# Tuning a minibinder against a HIT domain protein

An arginine on a target loop, just past the end of a beta strand, was the landmark of this binding site. In the starting model, a 63-residue minibinder met it with a salt bridge, a backbone hydrogen bond and side-chain packing. The target was a HIT domain-containing protein from Actinomycetes.

Target sequence: MVPGKVLVAPRAHVEHAVRDLDEDAYLRLMRTVRRIALAVEAVVPSERTYLLSLGSRQGNAHLHWHIAPLPPGTPYEQQQYHALMTENGVIPWSAQQAADLAGRLRAVLSAHA

Starting binder: QSEEELLSKYFTPEELEKIGKSKSKENDVLIFVLPGGSLSSRPAAVFRYNMKTEKFTLLYEAQ

Structure prediction before any mutation:
């Protein structure tokens, strides 16, 4: 599992990433997702950003986009699904590292408001 | 399955009180910072972003 993952979820109840949003609502949400993803790339080193919507019947049907920065130099065999699975390891972060990330994102997002 | 159900996967009822409820859901998104990346990880922070006003508000920050 990659460090610095961010979820973006609309507060209105929406489940399906495409069919439950009219075009304006979809574009508005995805414009926001793009803005957040760029902010994450500014503060979390990555070689690429994965964007995922994986709602299911497992208590997570409410629409939420995952923004997952793949760490620089991730080995070939650890790319794609391997990097996303918790069973393949979670890079631990201290509470201080987590707070530092949140603070940097807040600073970046407020500057672009 | 609502935003409250999604939030309950990450927070206790006491923490949910700090986050509060939105009065205008149509333009709000929640942004969860998940440094560990797993469903068992608590968010480091939660922001509200209003897509109409373009304002970010910190709702929760882990201690």
């Amino acid at each position: 599992m990659v460090p610095g993952k961010v979820l973006v979820a609309p507060r209105a109840h929406v489940e399906h990433a495409v069919r439950d949003l009219d075009e304006d609502a979809y574009l508005r949400l995805m414009r926001t997702v793009r803005r957040i993803a760029l902010a994450v790339e500014a503060v979390v080193p990555s070689e690429r950003t994965y964007l995922l919507s994986l709602g299911s019947r497992q208590g997570n049907a409410h629409l939420h986009w995952h923004i997952a920065p793949l760490p620089p130099g991730t080995p070939y065999e650890q790319q794609q699904y391997h990097a996303l699975m918790t069973e393949n390891g979670v890079i631990p972060w201290s509470a201080q590292q987590a707070a530092d990330l949140a603070g940097r994102l807040r600073a970046v997002l407020s500057a672009h408001a | 399955q609502s935003e409250e159900e999604l939030l309950s996967k990450y927070f206790t009822p006491e923490e949910l009180e700090k986050i509060g409820k939105s009065k205008s859901k149509e333009n709000d998104v929640l942004i969860f910072v998940l440094p560990g990346g797993s469903l068992s990880s608590r968010p480091a922070a939660v922001f509200r972003y209003n897509m109409k006003t373009e304002k970010f508000t910190l709702l929760y920050e882990a201690q």

The binder's first strand paired with the target backbone at Leu7, Ala9 and that arginine, Arg11. Its first helix lay by the target loop around His64, and its later strands faced target helices. All structures and binding effects here came from computation, not experiment. Each variant was built on the current lead, initially the starting binder.

## 1. F32W and Y49D

Binder Phe32, in the first strand, lay against target Leu7; Tyr49, in the second, touched target Thr32 and hydrogen-bonded to Arg35. Predicted affinity stayed level with the current lead, so neither mutation was kept. Trp32 preserved the Leu7 contacts and Asp49 formed a salt bridge with Arg35, perhaps an even trade.

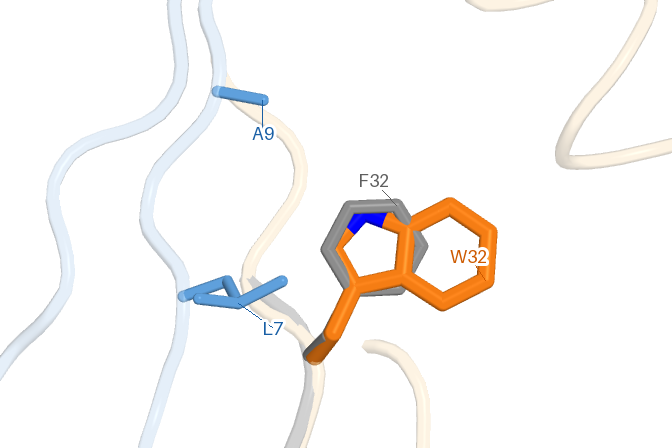
F32W beside target Leu7 and Ala9, with the old side chain gray, the new one orange and target residues blue. Only one of the repeated predictions is pictured each time, with dashes for its possible hydrogen bonds; the description keeps to bonds found in a majority of the models.

## 2. E54N

Glu54, in the binder's third strand, only grazed target Arg35 and Ala113. The computed verdict was neutral for binding, and the lead stood. Asn54 was equally peripheral, which probably left little to gain or lose.

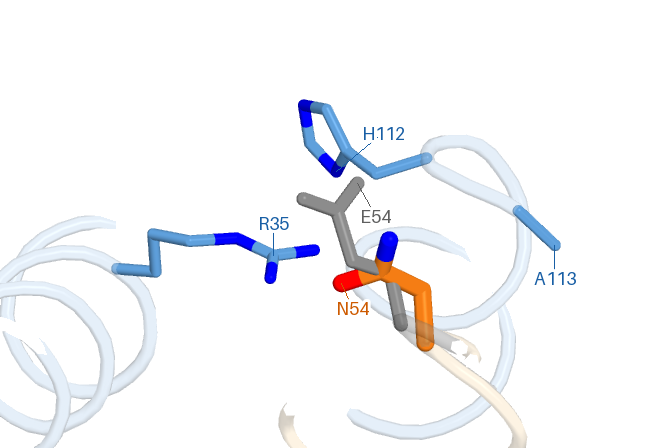
E54N near target Arg35, His112 and Ala113.

## 3. E3D

Glu3, in the binder's first helix, made a salt bridge with target Arg11. Shortening it did essentially nothing to predicted binding, and Glu3 stayed. Asp3 retained both bridge and packing, so either acid apparently could reach.

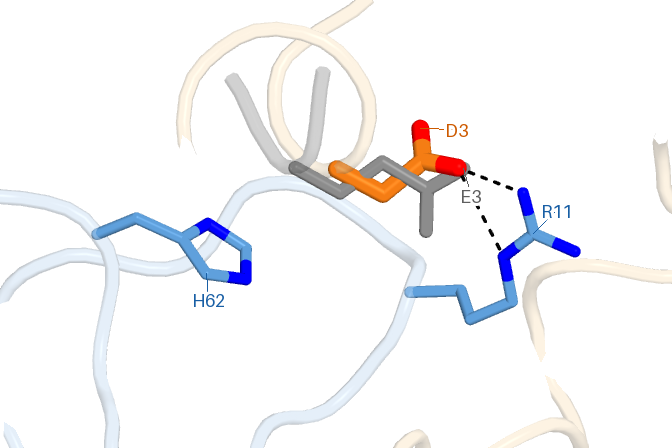
E3D with target Arg11 and His62.

## 4. M51E

Binder loop residue Met51 rested on target Arg28 and Thr32. The mutation left the modelled complex about as stable and was dropped. Glu51 gave up Thr32 but formed a salt bridge with Arg28, plausibly offsetting the loss.

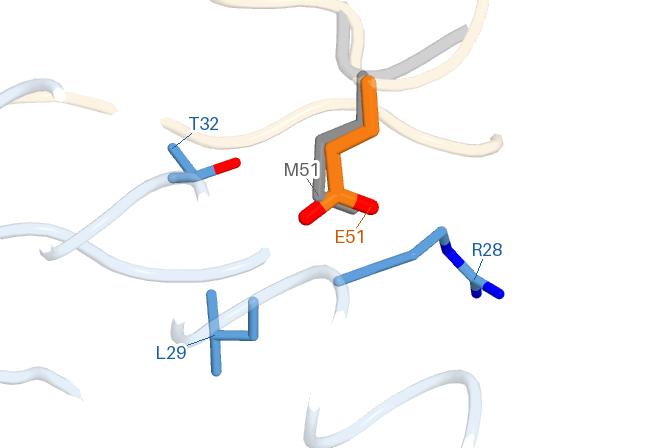
M51E with target Arg28, Leu29 and Thr32.

## 5. Q1M and M51L

The binder's terminal Gln1 touched target Gly59 and Ala61 and bonded through its backbone to His13; Met51 met target Arg28 and Thr32. The predicted effect was unfavorable, and both mutations were discarded. Met1 kept Gly59 but moved its backbone bond to target His62, while Leu51 hardly reached its neighbors. Lost packing at either site could have been responsible.

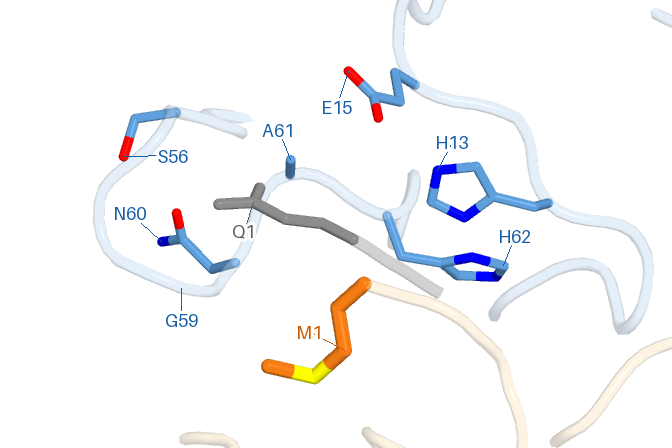
Q1M among target residues including His13, Gly59, Ala61 and His62.

## 6. K9S and V33D

Binder Lys9, in the first helix, skimmed target Gln58 to Asn60; Val33, in the first strand, contacted target Leu101 and Leu105. Expected affinity showed no real departure from the current lead, which stood. Ser9 had no lasting contact, and Asp33 kept only Leu105. A charge beside leucines is usually costly, and the contacts did not explain this tolerance.

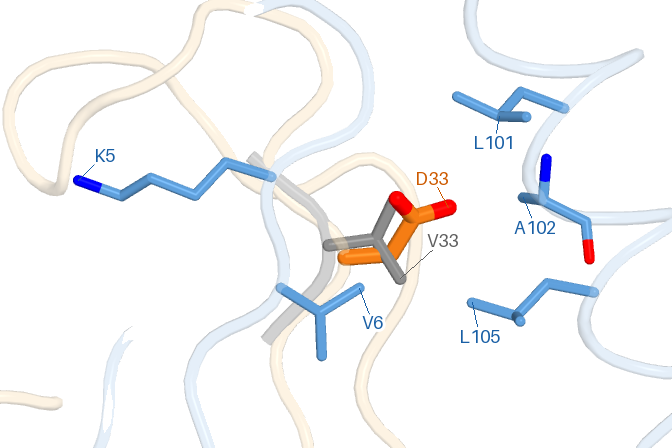
V33D near target Leu101, Ala102 and Leu105.

## 7. S2H

Ser2, at the start of the binder's first helix, brushed target His13 and His62. The change was predicted to be neutral and was not kept. His2 found no steady partner, suggesting that this side chain contributed little.

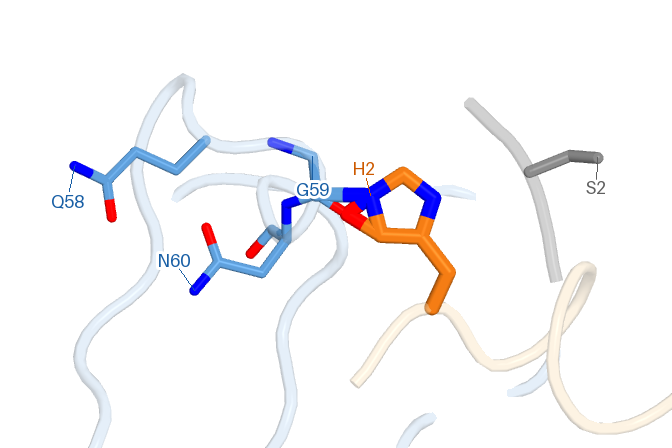
S2H near target Gln58, Gly59 and Asn60, with the old binder overlaid on the new pose.

## 8. K9S

Binder Lys9, at the fringe of target Gln58 to Asn60, was now mutated alone. This did essentially nothing to computed binding, and lysine stayed. Ser9 lost touch with the loop, a contact probably too faint to matter.

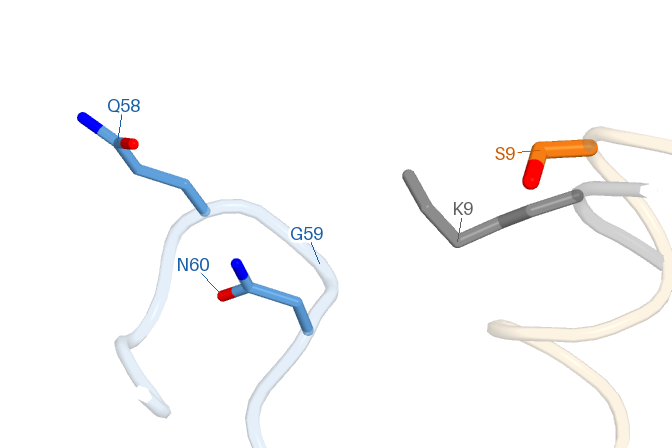
K9S beside target Gln58, Gly59 and Asn60.

## 9. E3K

This mutation reversed the charge of binder Glu3, the salt-bridge partner of target Arg11. Predicted stability was about unchanged, and the lead stood. Lys3 hydrogen-bonded to the Arg11 backbone and touched target His62, while binder Asp28 took up a salt bridge with Arg11, possibly compensating.

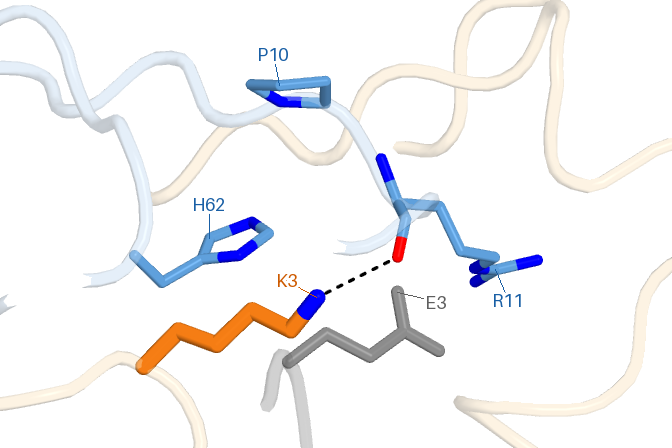
E3K with target Pro10, Arg11 and His62, the old binder overlaid on the new pose.

## 10. I19L and E61Q

Binder Ile19, in the second helix, had no consistent target contact; Glu61, in the third strand, formed a salt bridge with target Arg106. The computed effect was negligible, and neither mutation was kept. Leu19 stayed off the interface and Gln61 merely grazed target Ala99, so the bridge seemed dispensable.

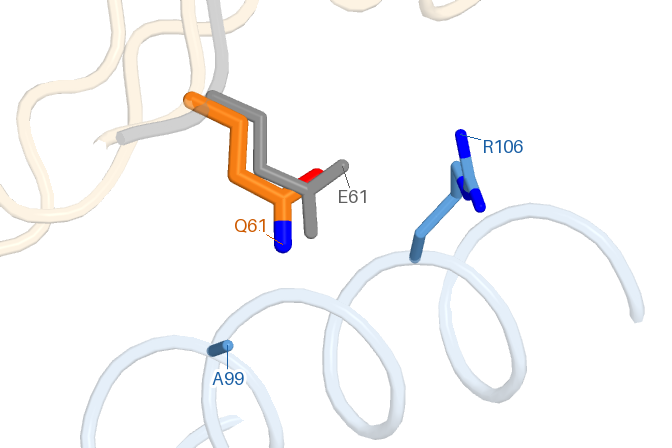
E61Q with target Ala99 and Arg106.

## 11. F32L and F56I

Binder Phe32 lay on target Leu7, and Phe56, in the third strand, leaned on target Arg35, Ile36 and Leu109. Predicted affinity improved, making this the current lead.

Leu32 kept the backbone bond and packing with Leu7. Ile56 retained Leu109 and picked up target Arg106, while binder Val33 and Phe47 gained target Ala102. A compact, strand-favoring isoleucine may have fitted that helix better, though neither mutation was tested alone.

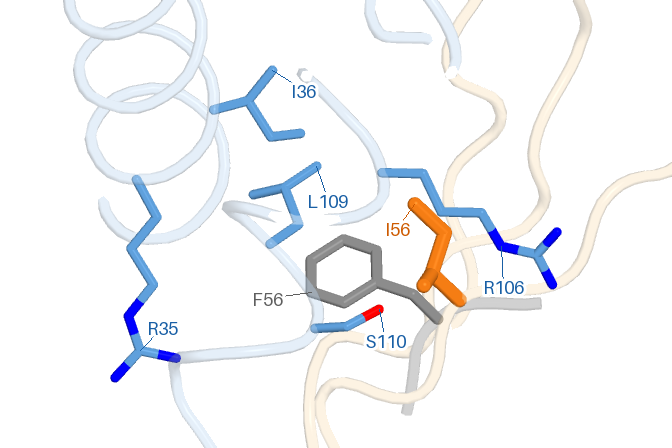
F56I among target Arg35, Ile36, Arg106 and Leu109.

## 12. L6F

Leu6, in the binder's first helix, nestled against target Asn60, His62 and His64. The computed verdict was stabilizing, and the variant became the current lead. Phe6 kept those contacts and added a backbone hydrogen bond with target Gly59. Its flat ring probably suited the histidines and helped seat the helix against the loop.

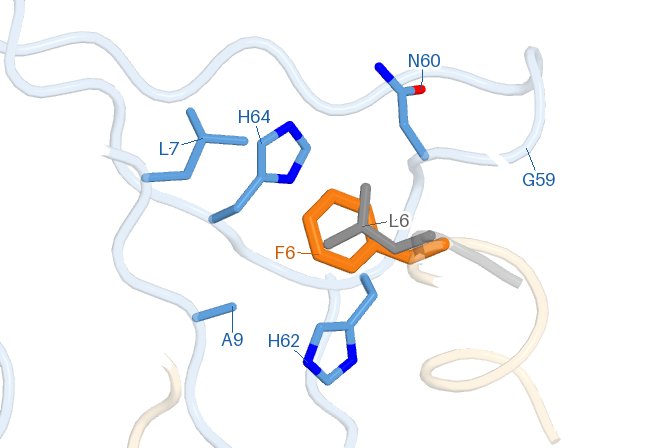
L6F with target Gly59, Asn60, His62 and His64.

## 13. K25L and V29F

Binder loop residue Lys25 touched target Arg11 and shared a backbone bond with Ala12; Val29, in the first strand, covered target Val8 to Pro10. The pair reduced predicted binding and was dropped. Leu25 disengaged, while Phe29 left Val8 and reached target Leu29 and Thr32. Either the lost loop anchor or the added bulk could have been to blame.

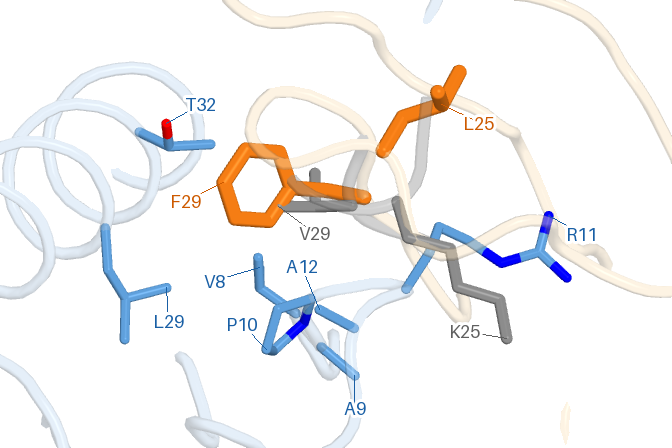
V29F and K25L with target Val8 through Ala12, Leu29 and Thr32.

## 14. F6E and G37P

Binder Phe6 held the target's histidine loop, while loop residue Gly37 scarcely reached target Met1 and Val90. The mutations destabilized the modelled complex, and the lead stood. Glu6 kept only target His62, although Pro37 found target Ser94 and Ala95. Losing the ring was a likely cost, but the proline's share could not be separated.

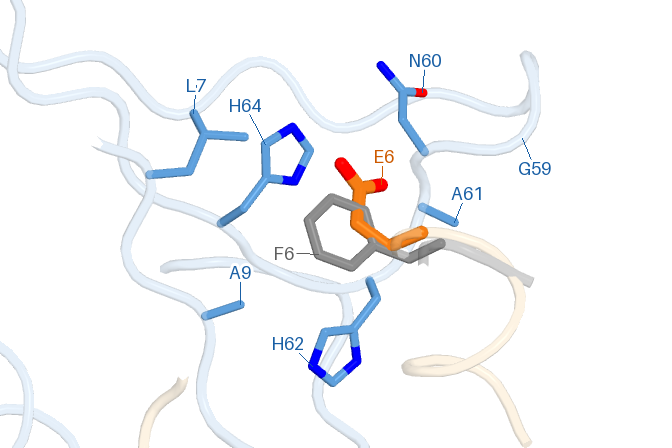
F6E with target Gly59, Asn60, His62 and His64.

## 15. E54K

In the current lead, binder Glu54 formed salt bridges with target Arg31 and Arg35 and touched Ala113. The predicted effect of reversing its charge was essentially null, and glutamate stayed. Lys54 lay against Ala113 and Arg35 despite the like charge, suggesting that these bridges added little.

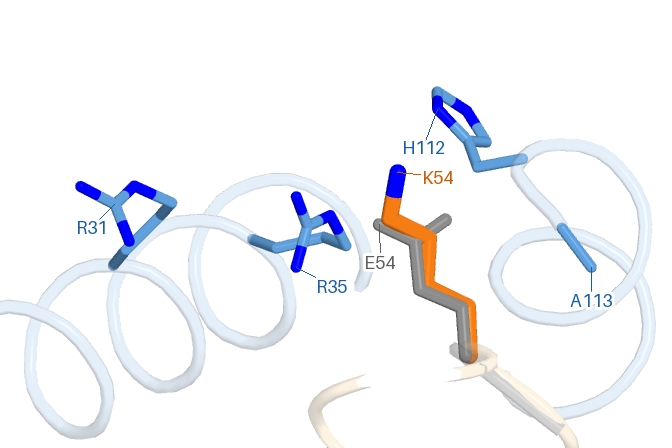
E54K near target Arg31, Arg35 and Ala113.

## 16. S2G and L34Q

Binder Ser2 brushed target His13 and His62. Leu34, just past the binder's first strand, touched target Lys5 and Leu7 and paired with the Lys5 backbone. Computed affinity rose, and this became the current lead.

Gly2 remained marginal. Gln34 kept the backbone pairing and Leu7 contact while adding a hydrogen bond to Lys5. Nearby, binder Gly37 bonded to the backbone of target Val2, and binder Ser38 to target Thr86. The amide may have organized this loop, though S2G could also have contributed.

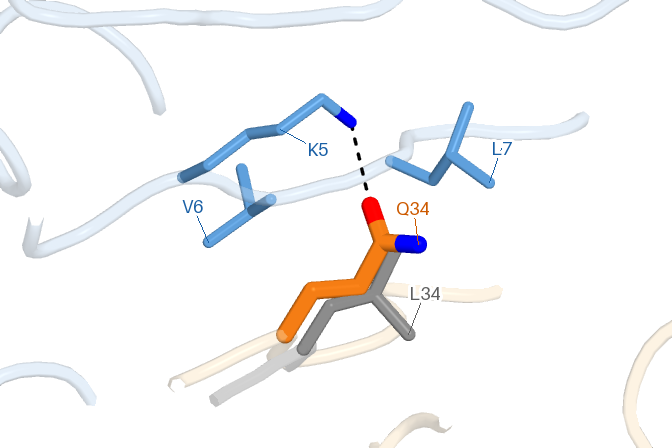
L34Q beside target Lys5, Val6 and Leu7.

## 17. F6M and L58W

Binder Phe6 engaged target Gly59, Asn60, His62 and His64; Leu58, in the third strand, lightly touched target Arg106. The predicted verdict was strongly destabilizing, and both mutations were discarded.

Met6 kept the histidines and reached target Ala9 but lost Gly59 and Asn60, and binder Glu3 lost its salt bridge with target Arg11. Trp58 settled on target Ala102 and Arg106. The first helix may have shifted without its ring, although the bulky tryptophan could share the blame.

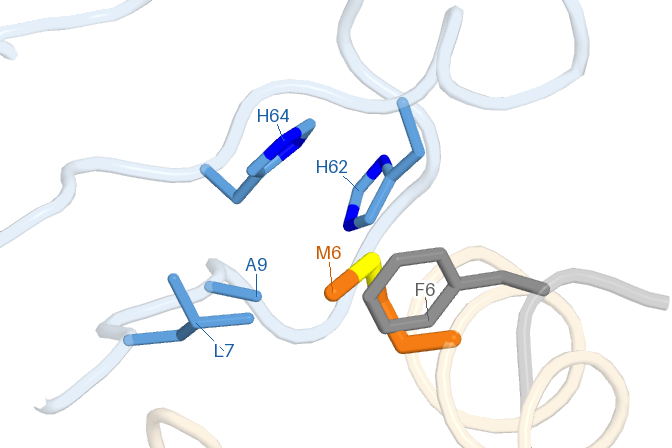
F6M with target Leu7, Ala9, His62 and His64, the old binder overlaid on the new pose.

## 18. I19W and G37L

Binder Ile19 only skirted target Arg11, while Gly37 shared a backbone bond with target Val2. The pair weakened predicted binding and was not kept. Trp19 made no lasting contact, and Leu37 lost the Val2 bond, just brushing target Trp93 and Ala98. Binder Phe6 also lost target Gly59 and Asn60. The binder loop may have needed glycine's flexibility, but neither mutation was isolated.

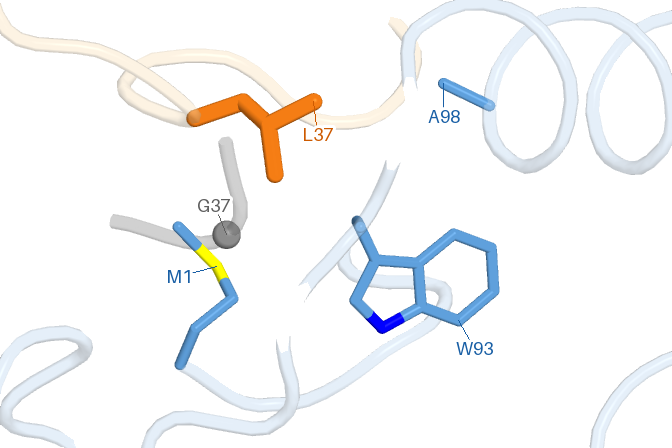
G37L near target Met1, Trp93 and Ala98, the old binder overlaid on the new pose.

## What the predictions favored

The best design was variant 16, carrying S2G, L6F, F32L, L34Q and F56I. It was predicted to bind far better than the start, with a confidently modelled interface.

Final binder: QGEEEFLSKYFTPEELEKIGKSKSKENDVLILVQPGGSLSSRPAAVFRYNMKTEKITLLYEAQ

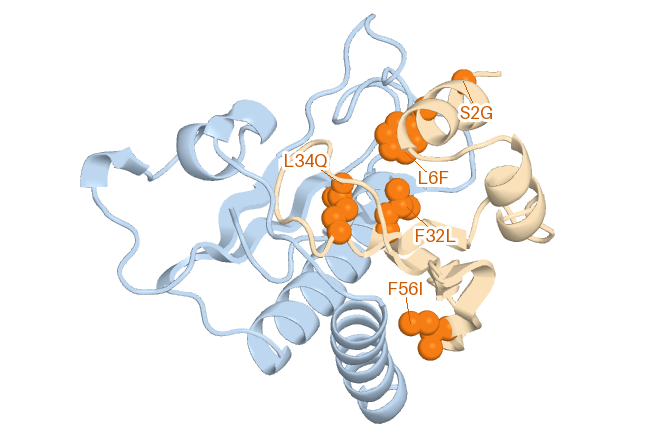
The final complex, with the target pale blue, the binder pale orange and side chains that differ from the start as orange spheres.

The modelled interface rested on backbone pairing from binder Asp28, Leu30, Leu32 and Gln34 to target Arg11, Ala9, Leu7 and Lys5. Around that seam, the clearest preference was for an aromatic ring at binder position 6, against the target's histidine loop. The predictions also favored leucine at binder position 32 with isoleucine at 56, and a hydrogen-bonding glutamine at 34 with glycine at 2, each supported only as a pair.

Charge changes at binder positions 3, 54 and 61 made little predicted difference. The changes to avoid, all judged from paired mutations, were replacing binder Phe6 or Gly37, combining loss of Lys25 with bulk at position 29, and disturbing Gln1 and Met51 together.